# Antibody Fv variants against a DUF4224 domain-containing protein

Target, a DUF4224 domain-containing protein from Betaproteobacteria: MFLTPDEIAKLTGRKVRRLQVEQLRTMGIPFYVNAVGRPVVVRSILESKKEPAQPRERWQPKVLRTA

Starting heavy chain (HC) and light chain (LC), each numbered sequentially: VH: QVQLVQSGSELKKPGASVKVSCKASGYTLTHYAIHWVRQAPGQGLEWMGWIFDYESEATYADDFKGRFVFSLDTSVSTAYLQISSLKAEDTAVYYCARFLFNDPEKDYWGQGTLVTVSS VL: DIVMTQSPLSLPVTPGEPASISCKSSQSLLDEFLKINLLAWYLQKPGQSPQLLIYWASNRASGVPDRFSGSGSGTDFTLKISRVEAEDVGVYYCKQNYRSIAFGQGTKLEIK

Predicted structure:
């Protein structure tokens, strides 16, 4: 689901939607702009990096000893 | 696969103009800013600013307000940097880049474009 | 504007020895909502574009060897290489993207 407007304000530290968009761009957070011009952020984008850093891939990733 | 592929090197005389292209593939430009970064010979990385298509408005770092213009053509997924009234001090490699917060393996840099300004 | 200050600017290292690079910011890079520092480390090898090493101060990017580690929070950050190899030569940059974008001056790592 999406972040609430209050969560967007806390995430960006901004209340004005234009400044919220600028902050999201600065932080590199992907977002959409809805029909009324407000930024929309999918919650799962922010949560995917809070899990422990456990390798999901095998010991030998796609990038092997080639060169 | 996401790639940023820049146009080739340019040799220009002072007073000329140059337009560097940065073609994006593998993603939609409308979701992410394209940043421009300058690196003069033997110098460090210098952020120039960014552009985002939604408002067609660019943000420029203070030192790059004036002769430097960013633009986008979303129909061909390409960002542009135009430098007018070229000076010798504009000699540098110019990079386009995309910076991401939560998926850093999708942090992409173009290969750089060398612009040389000499008489 | 947030000023990023790296030290040292030149770092000659004997192969196999550790290396440490400091990056200090003039303002905190910690986002209090996310509890994450918006600081990254890049390596620019000779003739190449910068490549991401570390994000969020301490997370290694995919494919980066575990001899690279990042630490710190707020305003003080460190990149460490436990054992320098010949392929590690280049210029290391820290970058903040919490308030605008700024790079450190770079640290040139050389084999002596």
């Amino acid at each position: 689901m999406f972040l609430t407007p209050d969560e967007i304000a806390k995430l960006t530290g901004r209340k004005v939607r234009r400044l919220q968009v600028e902050q999201l761009r600065t932080m590199g957070i992907p977002f959409y702009v809805n029909a009324v011009g407000r930024p929309v952020v999918v919650r799962s984008i922010l949560e995917s990096k809070k899990e422990p850093a456990q390798p999901r891939e095998r010991w030998q990733p796609k990038v092997l000893r080639t060169a | 696969q996401v790639q940023l592929v820049q146009s080739g090197s340019e040799l220009k005389k002072p007073g000329a103009s140059v337009k560097v292209s940065c073609k994006a593939s593998g993603y939609t430009l409308t979701h992410y800013a394209i940043h421009w970064v300058r690196q003069a010979p033997g110098q460090g990385l210098e952020w120039m600013g960014w552009i985002f298509d939604y408002e067609s408005e660019a943000t420029y770092a203070d030192d790059f307000k004036g002769r430097f213009v960013f633009s986008l053509d979303t129909s061909v997924s390409t960002a542009y940097l135009q430098i007018s009234s070229l000076k010798a001090e504009d000699t540098a490699v110019y990079y386009c880049a995309r910076f991401l917060f939560n998926d850093p393996e999708k942090d992409y840099w173009g290969q750089g474009t060398l612009v040389t300004v000499s008489s | 504007d947030i000023v990023m200050t790296q030290s040292p600017l030149s770092l000659p290292v004997t192969p196999g020895e550790p290396a440490s690079i400091s990056c200090k910011s003039s303002q905190s890079l910690l986002d209090e909502f996310l509890k994450i520092n918006l600081l990254a480390w890049y390596l620019q090898k000779p003739g190449q574009s910068p490549q991401l090493l570390i994000y969020w101060a301490s997370n290694r990017a995919s494919g980066v060897p575990d001899r690279f580690s990042g630490s710190g929070s707020g305003t003080d950050f460190t990149l460490k290489i436990s054992r320098v190899e010949a392929e590690d030569v280049g210029v290391y940059y820290c970058k903040q993207n919490y308030r605008s974008i700024a790079f450190g001056q770079g640290t040139k790592l050389e084999i002596k």

All structures and binding outcomes here were computed, and none was tested experimentally.

## 1. HC F52V and L100M

The HC F52V/L100M variant was predicted to bind about as strongly as the template, here the starting design. In CDR-H2, the smaller valine still lay against target R25, while methionine in CDR-H3 stayed at the interface's edge near target G28. Neither mutation was kept.

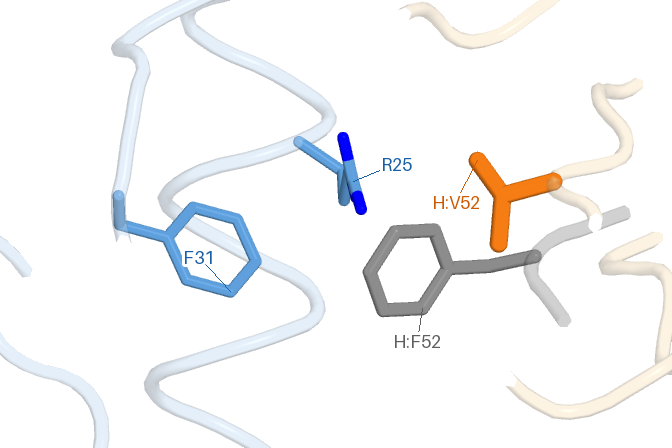
HC F52V near target R25 and F31, with the old side chain gray, the new one orange and target residues blue. Only one of the repeated predictions is pictured each time, with dashes for its possible hydrogen bonds; the text counts only contacts that most of the models share.

## 2. HC F101N and LC R99G

HC F101N with LC R99G weakened predicted binding and was dropped. HC F101 had rested against target G28, I29 and L46, and LC R99 had hydrogen-bonded to target Q23. The variant could not be placed reliably, so losing either large side chain might have been responsible.

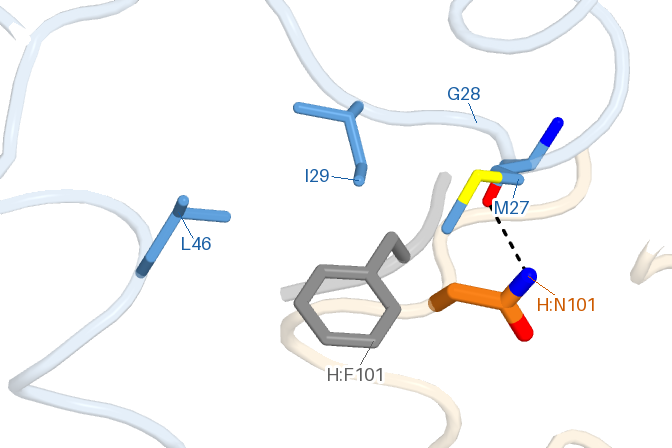
HC F101N with target M27, G28, I29 and L46.

## 3. HC H31T and F52Y

When HC H31T and F52Y were introduced, predicted binding held steady. Threonine gave up the histidine's contact with target Y32, and tyrosine covered target R25 as phenylalanine had. The template stayed.

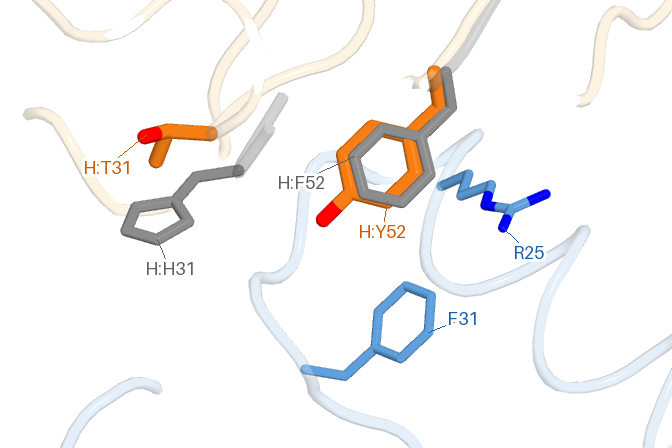
HC F52Y and H31T with target R25 and F31, the old binder overlaid on the new pose.

## 4. LC N97T and R99Q

The LC N97T/R99Q variant seemed, in the model, to bind as well as the template. Position 97 in CDR-L3 traded hydrogen bonds to the target T26 and M27 backbone for a main-chain bond to target Q23, and HC W50 gained a bond to target T26. Glutamine removed a positive charge near target R14 but only grazed Q23. Gains and losses may have cancelled, and neither mutation was retained.

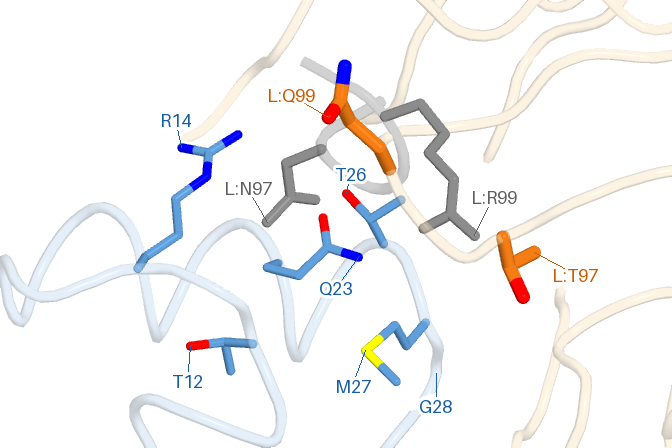
LC N97T and R99Q with target R14, Q23, T26 and M27.

## 5. HC Y32V and LC F33N

HC Y32V with LC F33N impaired predicted binding and was discarded. The two CDR1 rings had covered target P30 and the target's E7/K10/L11 helix face, respectively. No dependable pose emerged, though a small polar asparagine plausibly suited target L11 poorly.

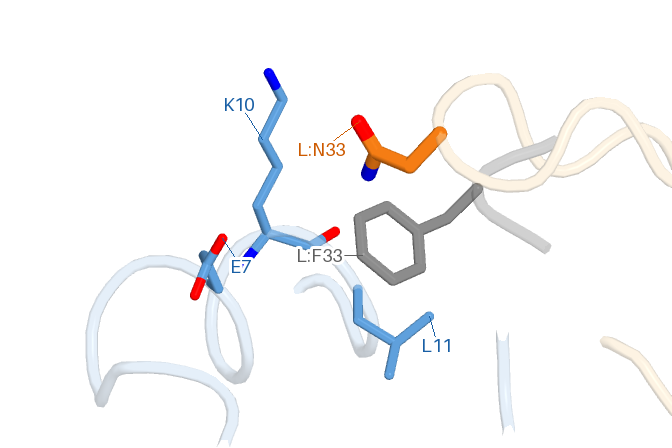
LC F33N with target E7, K10 and L11.

## 6. HC Y32H, HC A33L and LC R99E

With HC Y32H, HC A33L and LC R99E in the template, predicted binding declined. Glutamate might have complemented target R14, but the variant also altered the ring against target P30 and enlarged a non-contacting alanine. Its placement was too uncertain to separate these effects, and it was dropped.

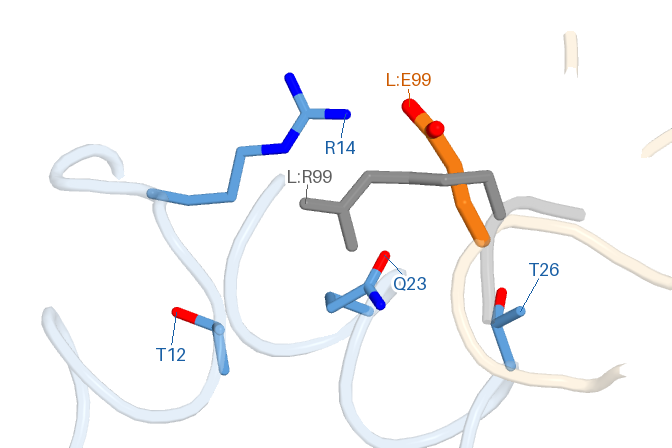
LC R99E with target T12, R14, Q23 and T26.

## 7. HC L100Y and LC D31M

The HC L100Y/LC D31M variant was expected to bind much like the template. Methionine in CDR-L1 made hydrophobic contact with target L11 and M27, which aspartate had only brushed. However, the tyrosine stayed peripheral and LC R99 lost its bond to target Q23. The template was unchanged.

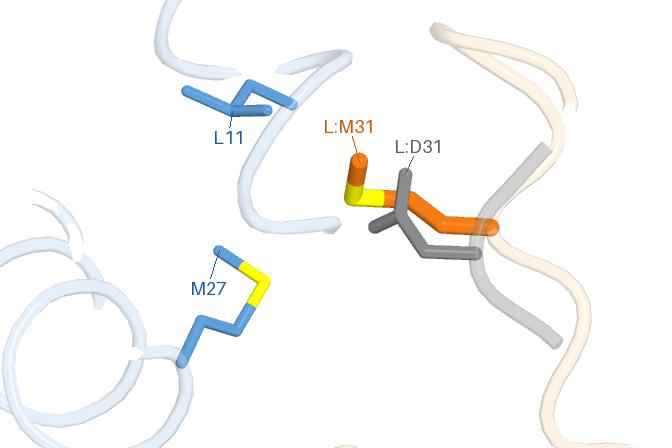
LC D31M with target L11 and M27.

## 8. LC L34Y, R99K and S100D

LC L34Y, R99K and S100D together lowered predicted binding and were set aside. LC L34 had fitted against target L11 and L46, where tyrosine may have been too bulky. Without a trustworthy pose, the CDR-L3 mutations near target Q23 and T26 were equally possible causes.

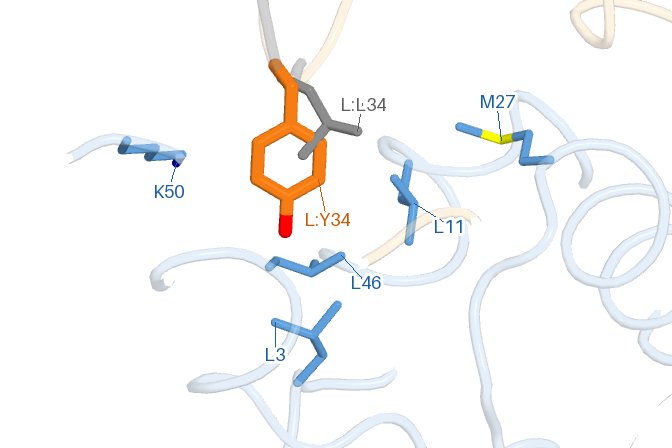
LC L34Y with target L3, L11, M27 and L46, the variant overlaid on the earlier pose.

## 9. HC F52Y and LC N97T

When HC F52Y and LC N97T were combined, predicted binding improved, giving a new template. Tyrosine kept the contact with target R25 and added a hydrogen bond to the target A67 backbone. As in variant 4, LC T97 bonded through its main chain to target Q23 and HC W50 engaged target T26, now joined by HC H35. Both mutations had appeared in neutral variants, so the gain may have depended on their pairing.

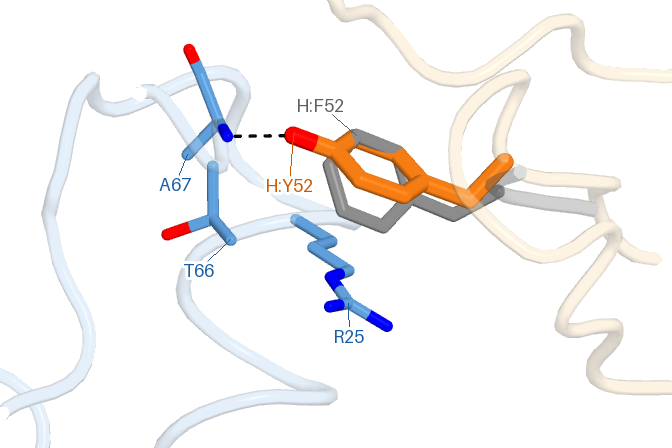
HC F52Y with target R25, T66 and A67, the old binder overlaid on the new pose.

## 10. LC D31N and S100G

The LC D31N/S100G variant was predicted to bind more strongly and became the template. Asparagine stayed against target L11 and added a hydrogen bond to its backbone, plausibly because an amide can donate where a carboxylate cannot. Glycine preserved serine's main-chain bond to target Q23. Neither mutation was tested alone.

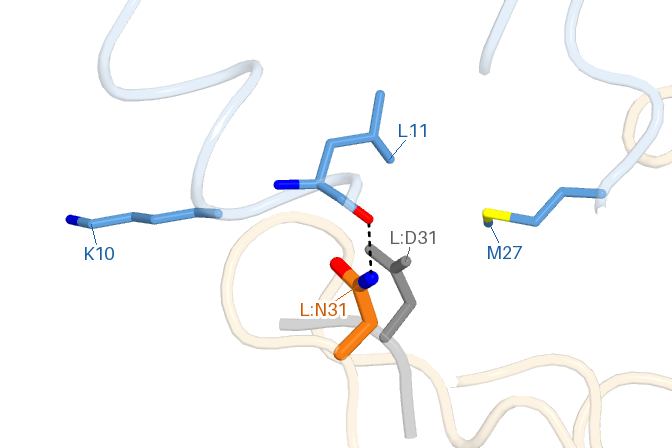
LC D31N with target K10, L11 and M27.

## 11. HC Y52Q, LC Y98T and LC R99W

HC Y52Q with LC Y98T and R99W did not move predicted binding and was not kept. Glutamine lost the hydrogen bond tyrosine was by then making to target R25, while HC D53 replaced HC E57 as that arginine's salt-bridge partner. Threonine retained the main-chain bond to target Q23. Tryptophan lay against target G13, giving up arginine's bond there but removing the like charge beside target R14.

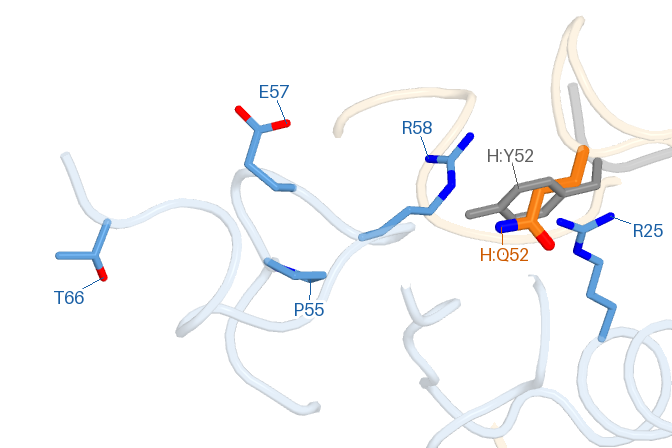
HC Y52Q with target R25, P55, E57, R58 and T66.

## 12. HC T30S and W50S

When HC T30S and W50S were introduced, predicted binding fell, and the template stayed. Position 30 made no lasting contact either way. HC W50 had spanned target E22, R25 and T26 and hydrogen-bonded to T26, and serine did none of this. Losing the indole was the likelier cause.

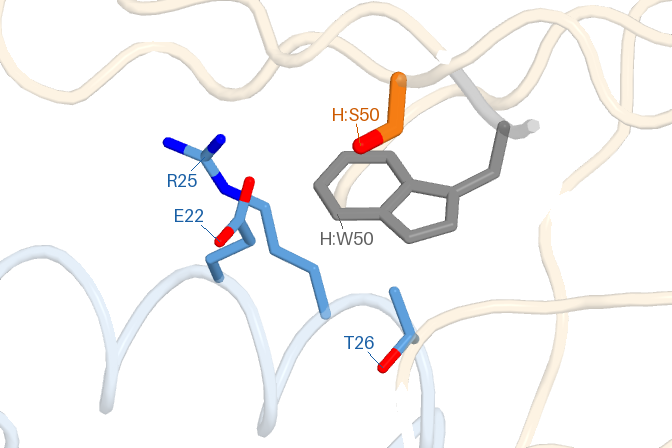
HC W50S with target E22, R25 and T26.

## 13. HC N102L, HC K106S and LC Y98S

The HC N102L/HC K106S/LC Y98S variant bound more strongly in the model and became the template. Leucine in CDR-H3 exchanged a hydrogen bond to the target K50 backbone for contact with target I29, L46 and K49, a largely hydrophobic patch that probably suited it. HC position 106 remained off the interface, and LC S98 kept the main-chain bond to target Q23. Leucine's contribution was not isolated.

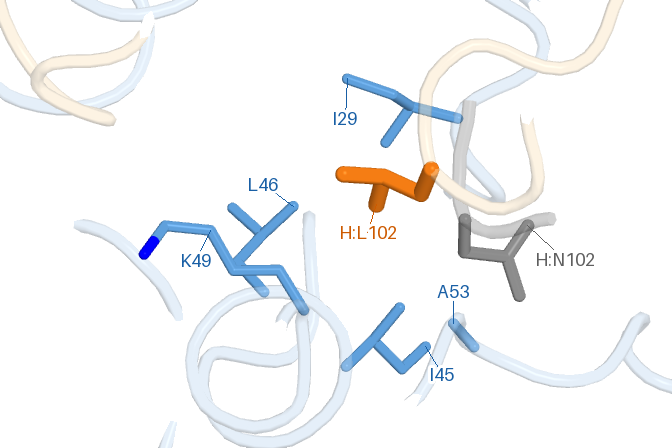
HC N102L with target I29, I45, L46 and K49, the old binder overlaid on the new pose.

## 14. HC Y32E, HC F101Y and LC L38S

HC Y32E, HC F101Y and LC L38S improved predicted binding and were carried forward. Tyrosine preserved phenylalanine's packing and backbone pairing with target M27. HC position 32 had no stable contact before or after, and LC S38 lost a faint one with target M27. The binder repositioned, but the contacts did not explain the gain.

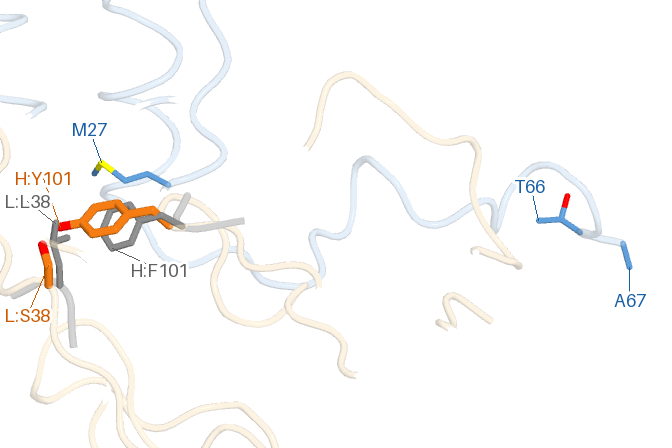
HC F101Y and LC L38S with target M27, T66 and A67.

## 15. HC F99V and LC R99Y

With HC F99V and LC R99Y, predicted binding dropped sharply, and both were rejected. Valine lost phenylalanine's light contact with target T26, M27 and G28, and LC T97 came away from M27. Tyrosine still met target R14, without the like charge. HC F99 may have supported the neighboring loops, although the contacts did not account for so large a loss.

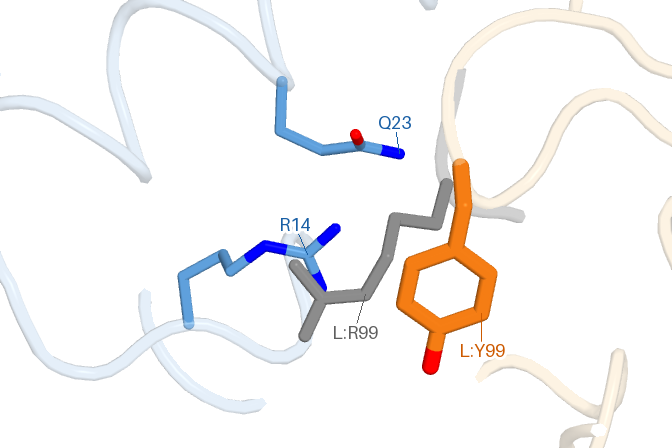
LC R99Y with target R14 and Q23, the old binder overlaid on the new pose.

## 16. HC L102W and LC F33V

The HC L102W/LC F33V variant was predicted to bind far more weakly and was discarded. Tryptophan kept target I29 but left L46 for I45 and K49. Valine retained most of phenylalanine's contacts but no longer reached target L3. LC E32 and T97 also lost target K10 and M27, respectively. Either size change could have disturbed the fit.

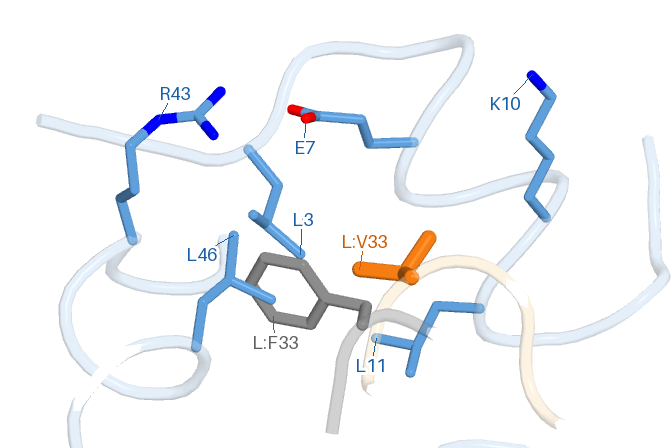
LC F33V with target L3, E7, K10, L11 and L46.

## Final design and target preferences

Variant 14 was the best overall, with a confidently modelled interface and far stronger predicted binding than the start. It carried HC Y32E, F52Y, F101Y, N102L and K106S, and LC D31N, L38S, N97T, Y98S and S100G.

Final sequence: VH: QVQLVQSGSELKKPGASVKVSCKASGYTLTHEAIHWVRQAPGQGLEWMGWIYDYESEATYADDFKGRFVFSLDTSVSTAYLQISSLKAEDTAVYYCARFLYLDPESDYWGQGTLVTVSS VL: DIVMTQSPLSLPVTPGEPASISCKSSQSLLNEFLKINSLAWYLQKPGQSPQLLIYWASNRASGVPDRFSGSGSGTDFTLKISRVEAEDVGVYYCKQTSRGIAFGQGTKLEIK

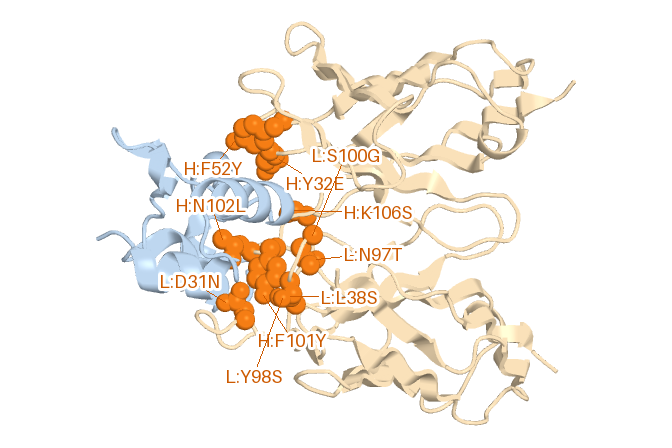
The final complex, with the target pale blue, the binder pale orange and mutated side chains as orange spheres.

Around the target's E22–M27 helix, the predictions favored tryptophan at HC 50, an aromatic ring at HC 101 against M27, and an acidic CDR-H2 residue beside R25. Tyrosine at HC 52 accompanied a gain, though smaller residues were tolerated. CDR-L3 held target Q23 through its main chain, and small residues sufficed at LC 97, 98 and 100.

On the surface formed by target L3, L11, I29 and L46, the predictions favored phenylalanine at LC 33, leucines at LC 34 and HC 102, and asparagine at LC 31 to bond with the L11 backbone.

Mutations were always made in groups, so the cautions remain inferences. The predictions argued against shrinking HC W50, HC F99, the HC 101 ring or LC F33, and against bulky aromatics at HC 102 or LC 34. Although LC R99 faced a like charge at target R14, no variant replacing it improved predicted binding.